# A nanobody against Immunity protein 40

The target was the bacterial Immunity protein 40, or possibly one domain of it.

Target sequence: MQALELAKYDKILILGGDILSERNGSLIYAYQLWGDEFQYLNWYCDKLKNENNENYLKRSLNVAKEAIINAKIISEQLNKKCLIVFITD

Starting nanobody, numbered sequentially along the chain: QVKLQESGGGLVQPGESLTLSCAVSVRLSNFNVVGWYRQAPGKQREMVASINRQRNGYYLDSVKGRFTVSRDNTKNTVKLQMNSLKPEDTAIYYCNAATVIDDEVQYYWGQGTQVTVSS

Predicted complex (target, then binder):
């Protein structure tokens, strides 16, 4: 959550993100270890038609927050490591 | 205080169906992930099914295709439809809700409801 607060202050647009996990010390996509039903955890947030930049920035941060919370809860329920990689502009 | 109350458990024959319901005392939309766990005698508690706000679901492999979890934010209820029940499904079923507060996952549990499938 601290990274999202910094992105808000610096007006950094979050285009999406990847949820990673760890297998024997190597990073892999979380869905490759947790199951293909978790592909939705990797997200992207494209600008809507007629959306101004300020609203897109706000929405991109809210979408990122929800995705991170989903990943954190699922990783804890599965007892798996969770790392988050943001895709910024 | 958050209260989760299960209902709908009981004794059934193999192949029959049950619907479990969980009433939540606060807005269900406060919780990112809700679902069901079960614990059979002498076994560890295991996650059976869960569903997030976007209605993305997870199911334990042994129940896929037979069980369906749903959440109704208007009625503040979480349901588990259990079809084609087997003796192996016998357990206490617990409603669970989860959210994140201060970067830590917070879990809320019901008291459990017994499901018994006769052998």
């Amino acid at each position: 959550m601290q990274a999202l607060e910094l992105a808000k202050y610096d007006k950094i647009l979050i285009l999406g993100g990847d949820i990673l996990s760890e297998r024997n010390g190597s990073l892999i996509y979380a869905y490759q270890l947790w199951g293909d039903e978790f592909q939705y955890l990797n997200w992207y947030c494209d600008k809507l038609k007629n959306e101004n930049n300020e609203n897109y920035l706000k929405r991109s941060l809210n979408v990122a927050k929800e995705a991170i919370i989903n990943a954190k809860i699922i990783s804890e329920q599965l007892n798996k490591k969770c790392l988050i990689v943001f895709i910024t502009d | 205080q958050v209260k989760l109350q299960e209902s709908g458990g009981g004794l059934v024959q193999p192949g029959e169906s049950l619907t479990l319901s969980c009433a939540v005392s606060v807005r269900l939309s406060n919780f990112n992930v809700v679902g069901w766990y079960r614990q059979a005698p002498g076994k560890q508690r295991e996650m059976v099914a869960s569903i997030n706000r976007q209605r993305n679901g997870y199911y334990l492999d042994s129940v896929k295709g037979r069980f369906t979890v749903s959440r109704d934010n208007t009625k503040n209820t979480v349901k588990l439809q259990m079809n084609s029940l087997k003796p192996e499904d016998t357990a206490i079923y617990y409603c669970n809700a989860a959210t994140v507060i201060d970067d830590e996952v917070q879990y809320y549990w019901g008291q459990g409801t017994q499901v018994t499938v006769s052998s």

All structures and outcomes below were predicted by computation, and none was measured in an experiment.

## CDR1, CDR2 and the target's helices

Round 1 combined N32H in CDR1 with Y59R in CDR2, and the pair outperformed the starting design in silico. Like the asparagine before it, H32 rested against target I69 and I73. Y59 had lacked a steady partner, whereas R59 formed a salt bridge and a backbone hydrogen bond with target E37. Elsewhere, binder V33 reached target I74, and binder N96 hydrogen-bonded to target Q77. The new charge pair was a plausible source of the gain, although neither substitution was tested alone. This design became the current lead.

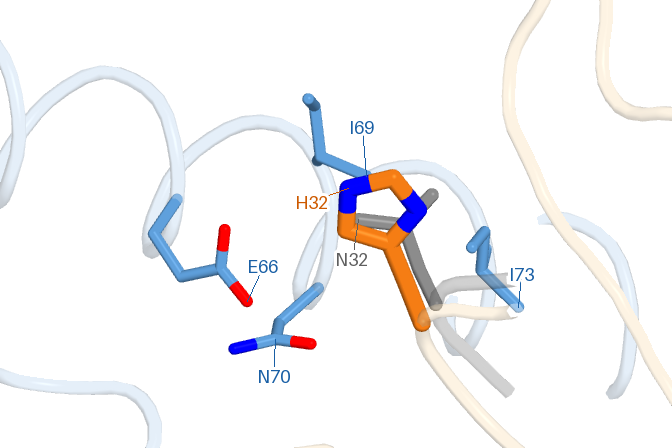
N32H is shown near target E66, I69, N70 and I73, with the old side chain in gray, the new one in orange and target residues in blue. Here and below, any dashes link polar atoms that lie close in one sampled model; some don't hold up in repeat predictions, and the text doesn't count them.

Round 2 made H32G in CDR1 and N52H in CDR2, and underperformed the current lead by a wide margin in silico. The complex could not be modelled reliably, so the new contacts were unknown. Glycine removed the side chain that had covered target I69 and I73, while histidine added bulk where N52 had only brushed target Y40 and N70. Either could have been responsible, and both were discarded.

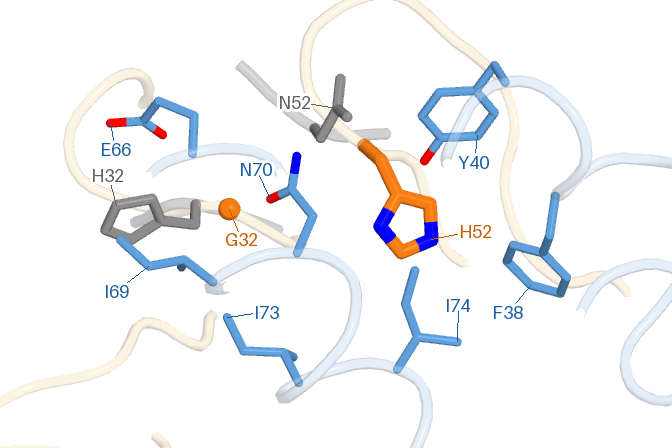
N52H and H32G are shown with target F38, Y40, E66, I69, N70, I73 and I74.

In round 3, the CDR2 substitutions Y58K and R59K gave a design predicted to bind more weakly, and it was dropped. K58 stayed against target F38, as the tyrosine had, and added a salt bridge to target E37. K59, however, kept none of the arginine's hold on E37. A positive charge at 59 thus seemed insufficient here, perhaps because lysine lacks arginine's reach and broad hydrogen-bonding group.

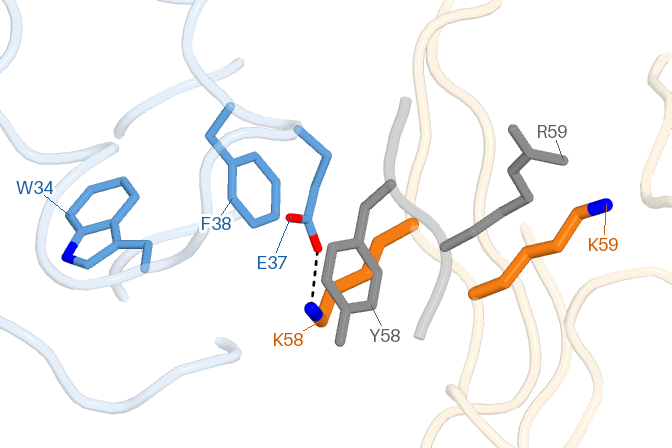
Y58K and R59K are shown with target W34, E37 and F38.

Round 4 tested R53Y alone in CDR2, and predicted binding was far weaker. R53 had formed a salt bridge with target E66, which a neutral aromatic ring cannot replace. No dependable binding geometry emerged, so the lost charge and the new shape could not be told apart as causes. Arginine stayed.

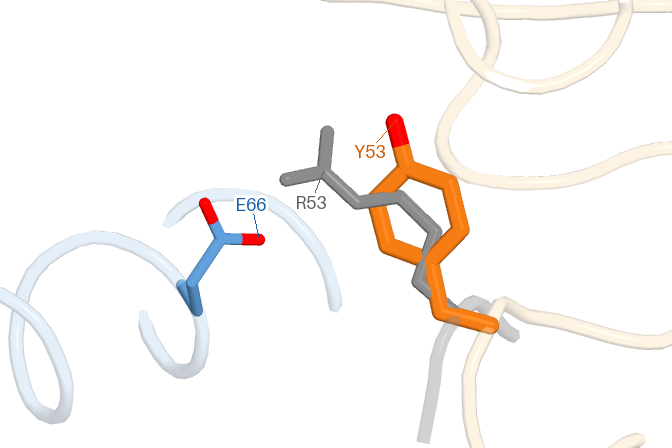
R53Y is shown beside target E66.

Round 5 paired N56T with G57P in CDR2 and underperformed heavily in silico, leaving the current lead unchanged. N56 had lain against target Y40, and G57 had been at the fringe of target E37 and Y40. The variant's placement on the target was too uncertain to interpret. Proline and the branched threonine both restrict the backbone, so they may have distorted the loop.

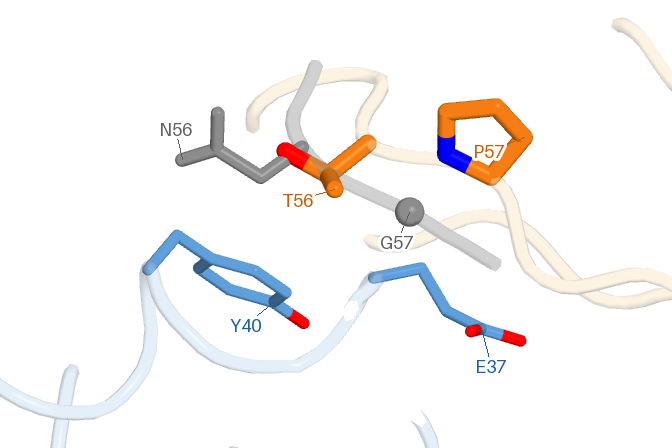
N56T and G57P are shown with target E37 and Y40.

## The surface around target N70 to Q77

With N52L in CDR2 and D103Y in CDR3, the round 6 design was predicted to bind more weakly and was set aside. L52 made firmer contact with target N70 than the asparagine had. D103 had touched target M1 and made a backbone hydrogen bond to target K72, but Y103 only grazed them. Despite some gains elsewhere, binder Q54 lost its hydrogen bond to target E66, and binder N56 left target Y40. The cost could have arisen in either loop.

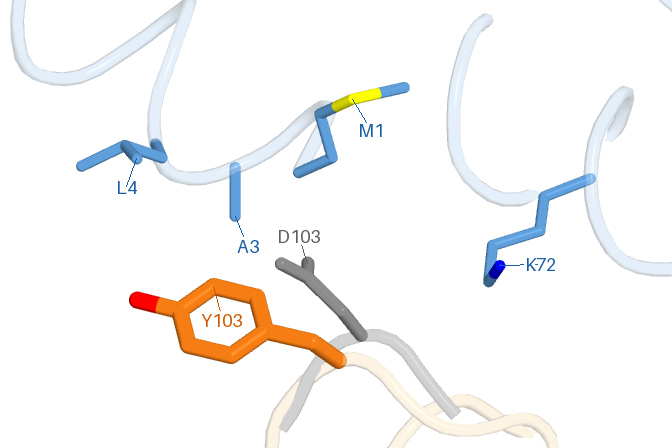
D103Y is shown with target M1, A3, L4 and K72.

Round 7 introduced Y107W in CDR3, which underperformed in silico and was not kept. Tryptophan preserved the tyrosine's hydrogen bond to target E76 and its contact with Q77, and also reached target I73. However, binder V33 lost target I74, and binder N96 lost its bond to Q77. The larger ring may have gained its own contact at the expense of the surrounding fit.

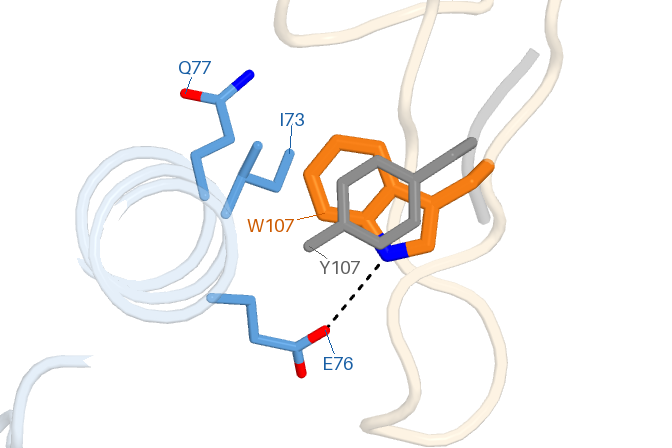
Y107W is shown with target I73, E76 and Q77.

Round 8 made S50N in CDR2, and the variant was predicted to bind more tightly, becoming the current lead. Serine had been in marginal contact with target I74, and asparagine was similarly marginal to both I74 and Q77. The benefit belonged to this substitution alone, but the contacts did not explain it.

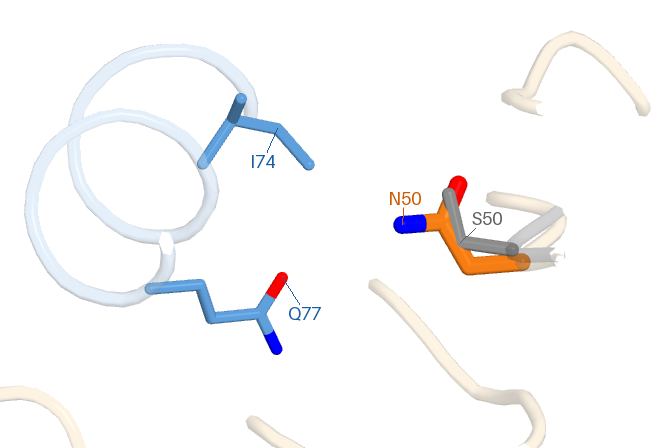
S50N is shown with target I74 and Q77.

## Target E37, F38 and Y40, and the CDR3 flank

Y58K returned on its own in round 9 and underperformed the current lead in silico. As before, lysine kept the contact with target F38 and added a salt bridge to target E37. However, binder D61 now lay close to the like-charged E37, and framework M47 lost target Q77. That repulsion, or the loss of an aromatic partner for F38, may have outweighed the new bridge. Tyrosine was retained.

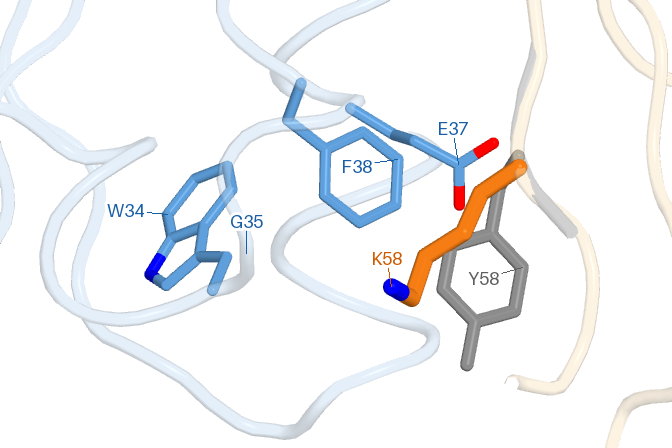
Y58K is shown with target W34, G35, E37 and F38.

Round 10 joined G57A in CDR2 to Y107D in CDR3; the pair outperformed in silico and entered the current lead. Like glycine, A57 scarcely met target E37 and Y40. D107 gave up the tyrosine's hydrogen bond to target E76 and formed one to Q77. Binder M47 shifted from Q77 to target F38, and binder R59 engaged target E37 more fully, while binder K64 lost its salt bridge there. A smaller residue at 107 may have let the nanobody settle differently, or alanine may have steadied CDR2.

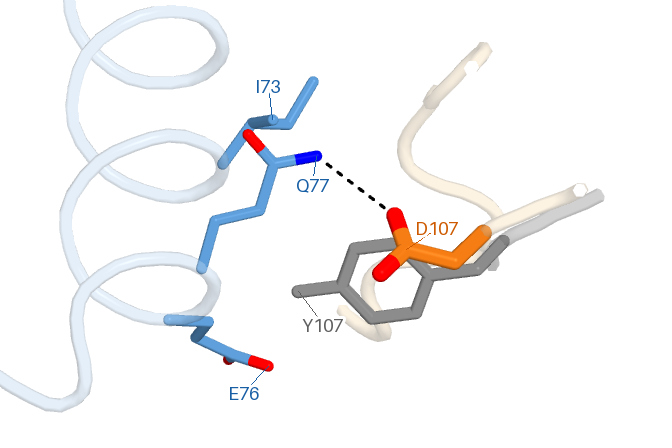
Y107D is shown with target I73, E76 and Q77.

Round 11 tried N56Q and A57S in CDR2, which performed about the same in silico and were not adopted. Q56 leaned on target Y40 as asparagine had, and S57 remained as peripheral as alanine. This stretch appeared to tolerate conservative changes.

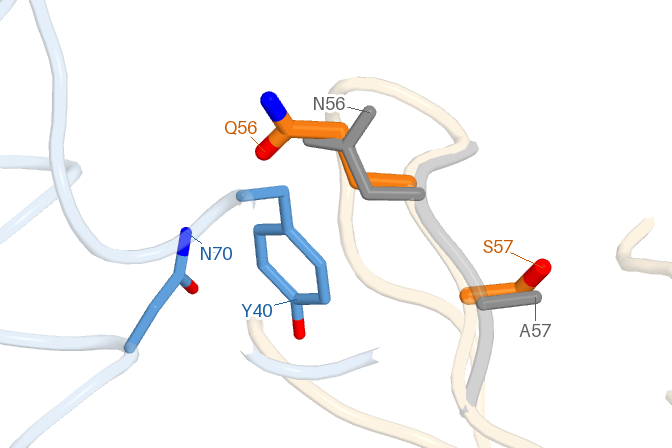
N56Q and A57S are shown with target Y40 and N70.

In round 12, R53S and Y58G in CDR2 weakened predicted binding and were rejected. S53 had no lasting contact in place of the salt bridge to target E66, and G58 lost most of the contact with target F38. Binder N50 reached F38, but binder Q54 lost its hydrogen bonds to target E66 and N70. Shortening both side chains probably removed useful anchors, though their separate costs were unknown.

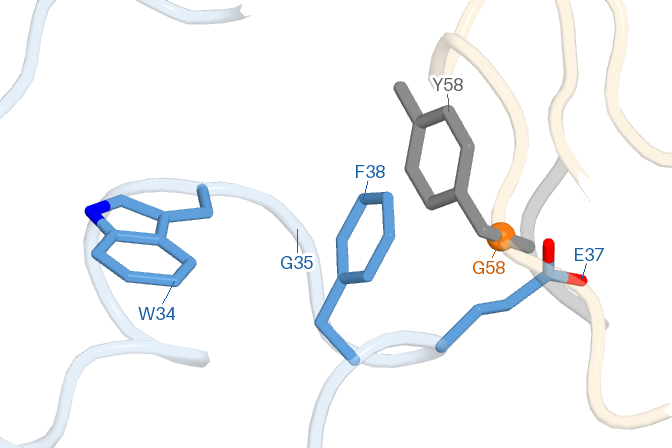
Y58G is shown with target W34, G35, E37 and F38.

## CDR3 and its partner loops

Round 13 combined the reversion R59Y with V105F in CDR3, and underperformed in silico. Y59 kept the backbone hydrogen bond to target E37 but lost the salt bridge, although binder K64 regained one. Valine had nestled among target K72, I73 and E76, whereas F105 exchanged K72 for Q77. Binder Y37 and D107 both lost their hydrogen bonds to Q77, suggesting that the ring crowded this polar site. Neither substitution was carried forward.

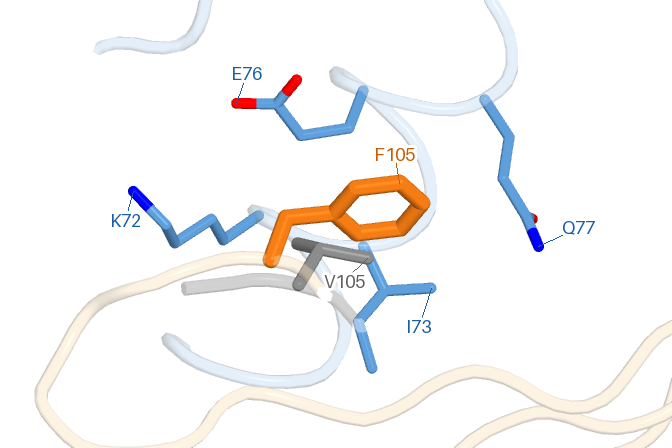
V105F is shown with target K72, I73, E76 and Q77.

The round 14 design, with A98V and D103Y in CDR3, was predicted to bind far more weakly and was discarded. V98 touched target I73 as alanine had, while Y103 kept target M1 but lost the backbone hydrogen bond to K72. Binder V33 also lost target I74, and binder M47 lost target F38. Extra bulk may have shifted the binder, but these contacts hardly accounted for so large a drop.

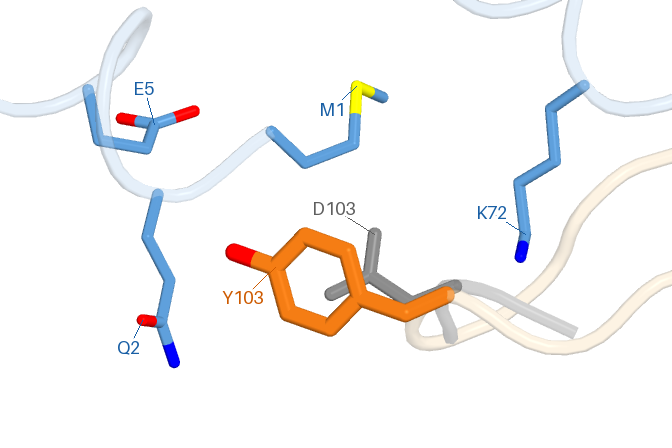
D103Y is shown with target M1, Q2, E5 and K72.

Round 15 brought R59G in CDR2 and N96D in CDR3, which underperformed in silico and were also left behind. G59 lost the arginine's hold on target E37, and D96 lost the hydrogen bond to target Q77. Unlike asparagine, aspartate cannot donate a side-chain hydrogen bond, which might explain the latter. Binder M47 also left target F38 and L78.

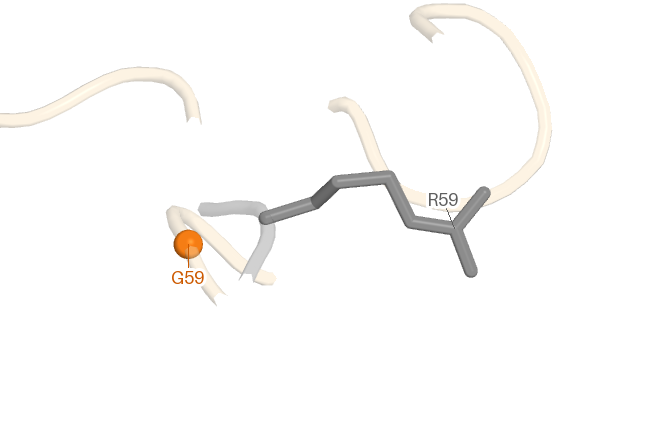
R59G is shown with the old binder laid onto the new pose, and no target residue is close enough to be drawn.

Round 16 made H32M in CDR1 and D103K in CDR3; predicted binding was essentially unchanged, and the current lead stood. M32 kept target I69 and I73 and extended to E66 and N70. K103 lost target M1 and the backbone hydrogen bond to K72. The effects may have cancelled, or both may have been small.

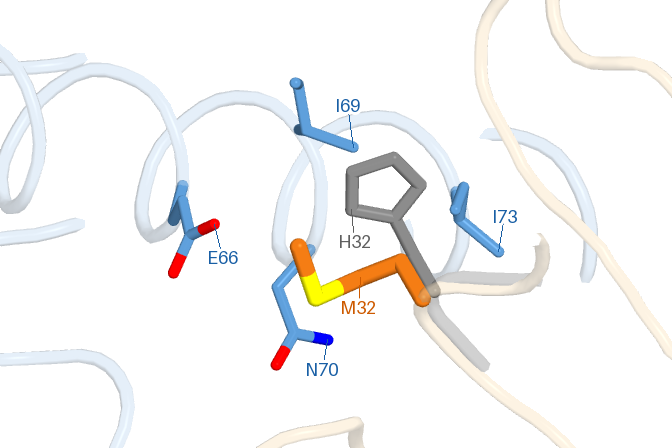
H32M is shown with target E66, I69, N70 and I73.

## The whole interface

The best design came from round 10 and carried N32H, S50N, G57A, Y59R and Y107D. It far outperformed the starting nanobody in silico, and its interface was modelled with confidence.

Final sequence: QVKLQESGGGLVQPGESLTLSCAVSVRLSNFHVVGWYRQAPGKQREMVANINRQRNAYRLDSVKGRFTVSRDNTKNTVKLQMNSLKPEDTAIYYCNAATVIDDEVQDYWGQGTQVTVSS

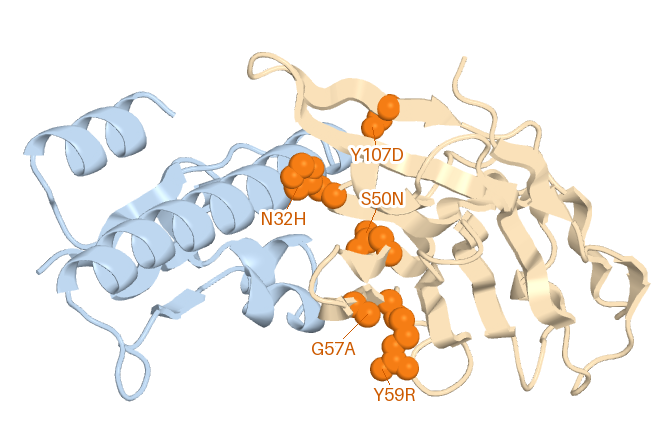
The final complex is shown with the target in pale blue, the binder in pale orange and the side chains that differ from the start as orange spheres.

The predictions favored a binder that covered target I69, I73 and I74 with H32 and the compact nonpolar V33, A98 and V100, with V105 alongside. Target E66 and E37 were best met by arginines at binder 53 and 59, supported by hydrogen bonds from binder Q54 to target E66 and N70. Target F38 suited an aromatic side chain at 58, helped by M47, and target Y40 accepted either amide at 56. Target Q77 was served by hydrogen-bonding partners at binder 37, 96 and 107. Asparagine was preferred to serine at 50, for unclear reasons.

The predictions disfavored tyrosine at 53, lysine at 58 and tryptophan at 107. On the weaker evidence of paired substitutions, they also argued against more bulk at 52, 98 or 105, tyrosine at 103, proline at 57, aspartate at 96, and glycine at 32, 58 or 59. An added contact was a poor guide to predicted binding unless the surrounding contacts survived.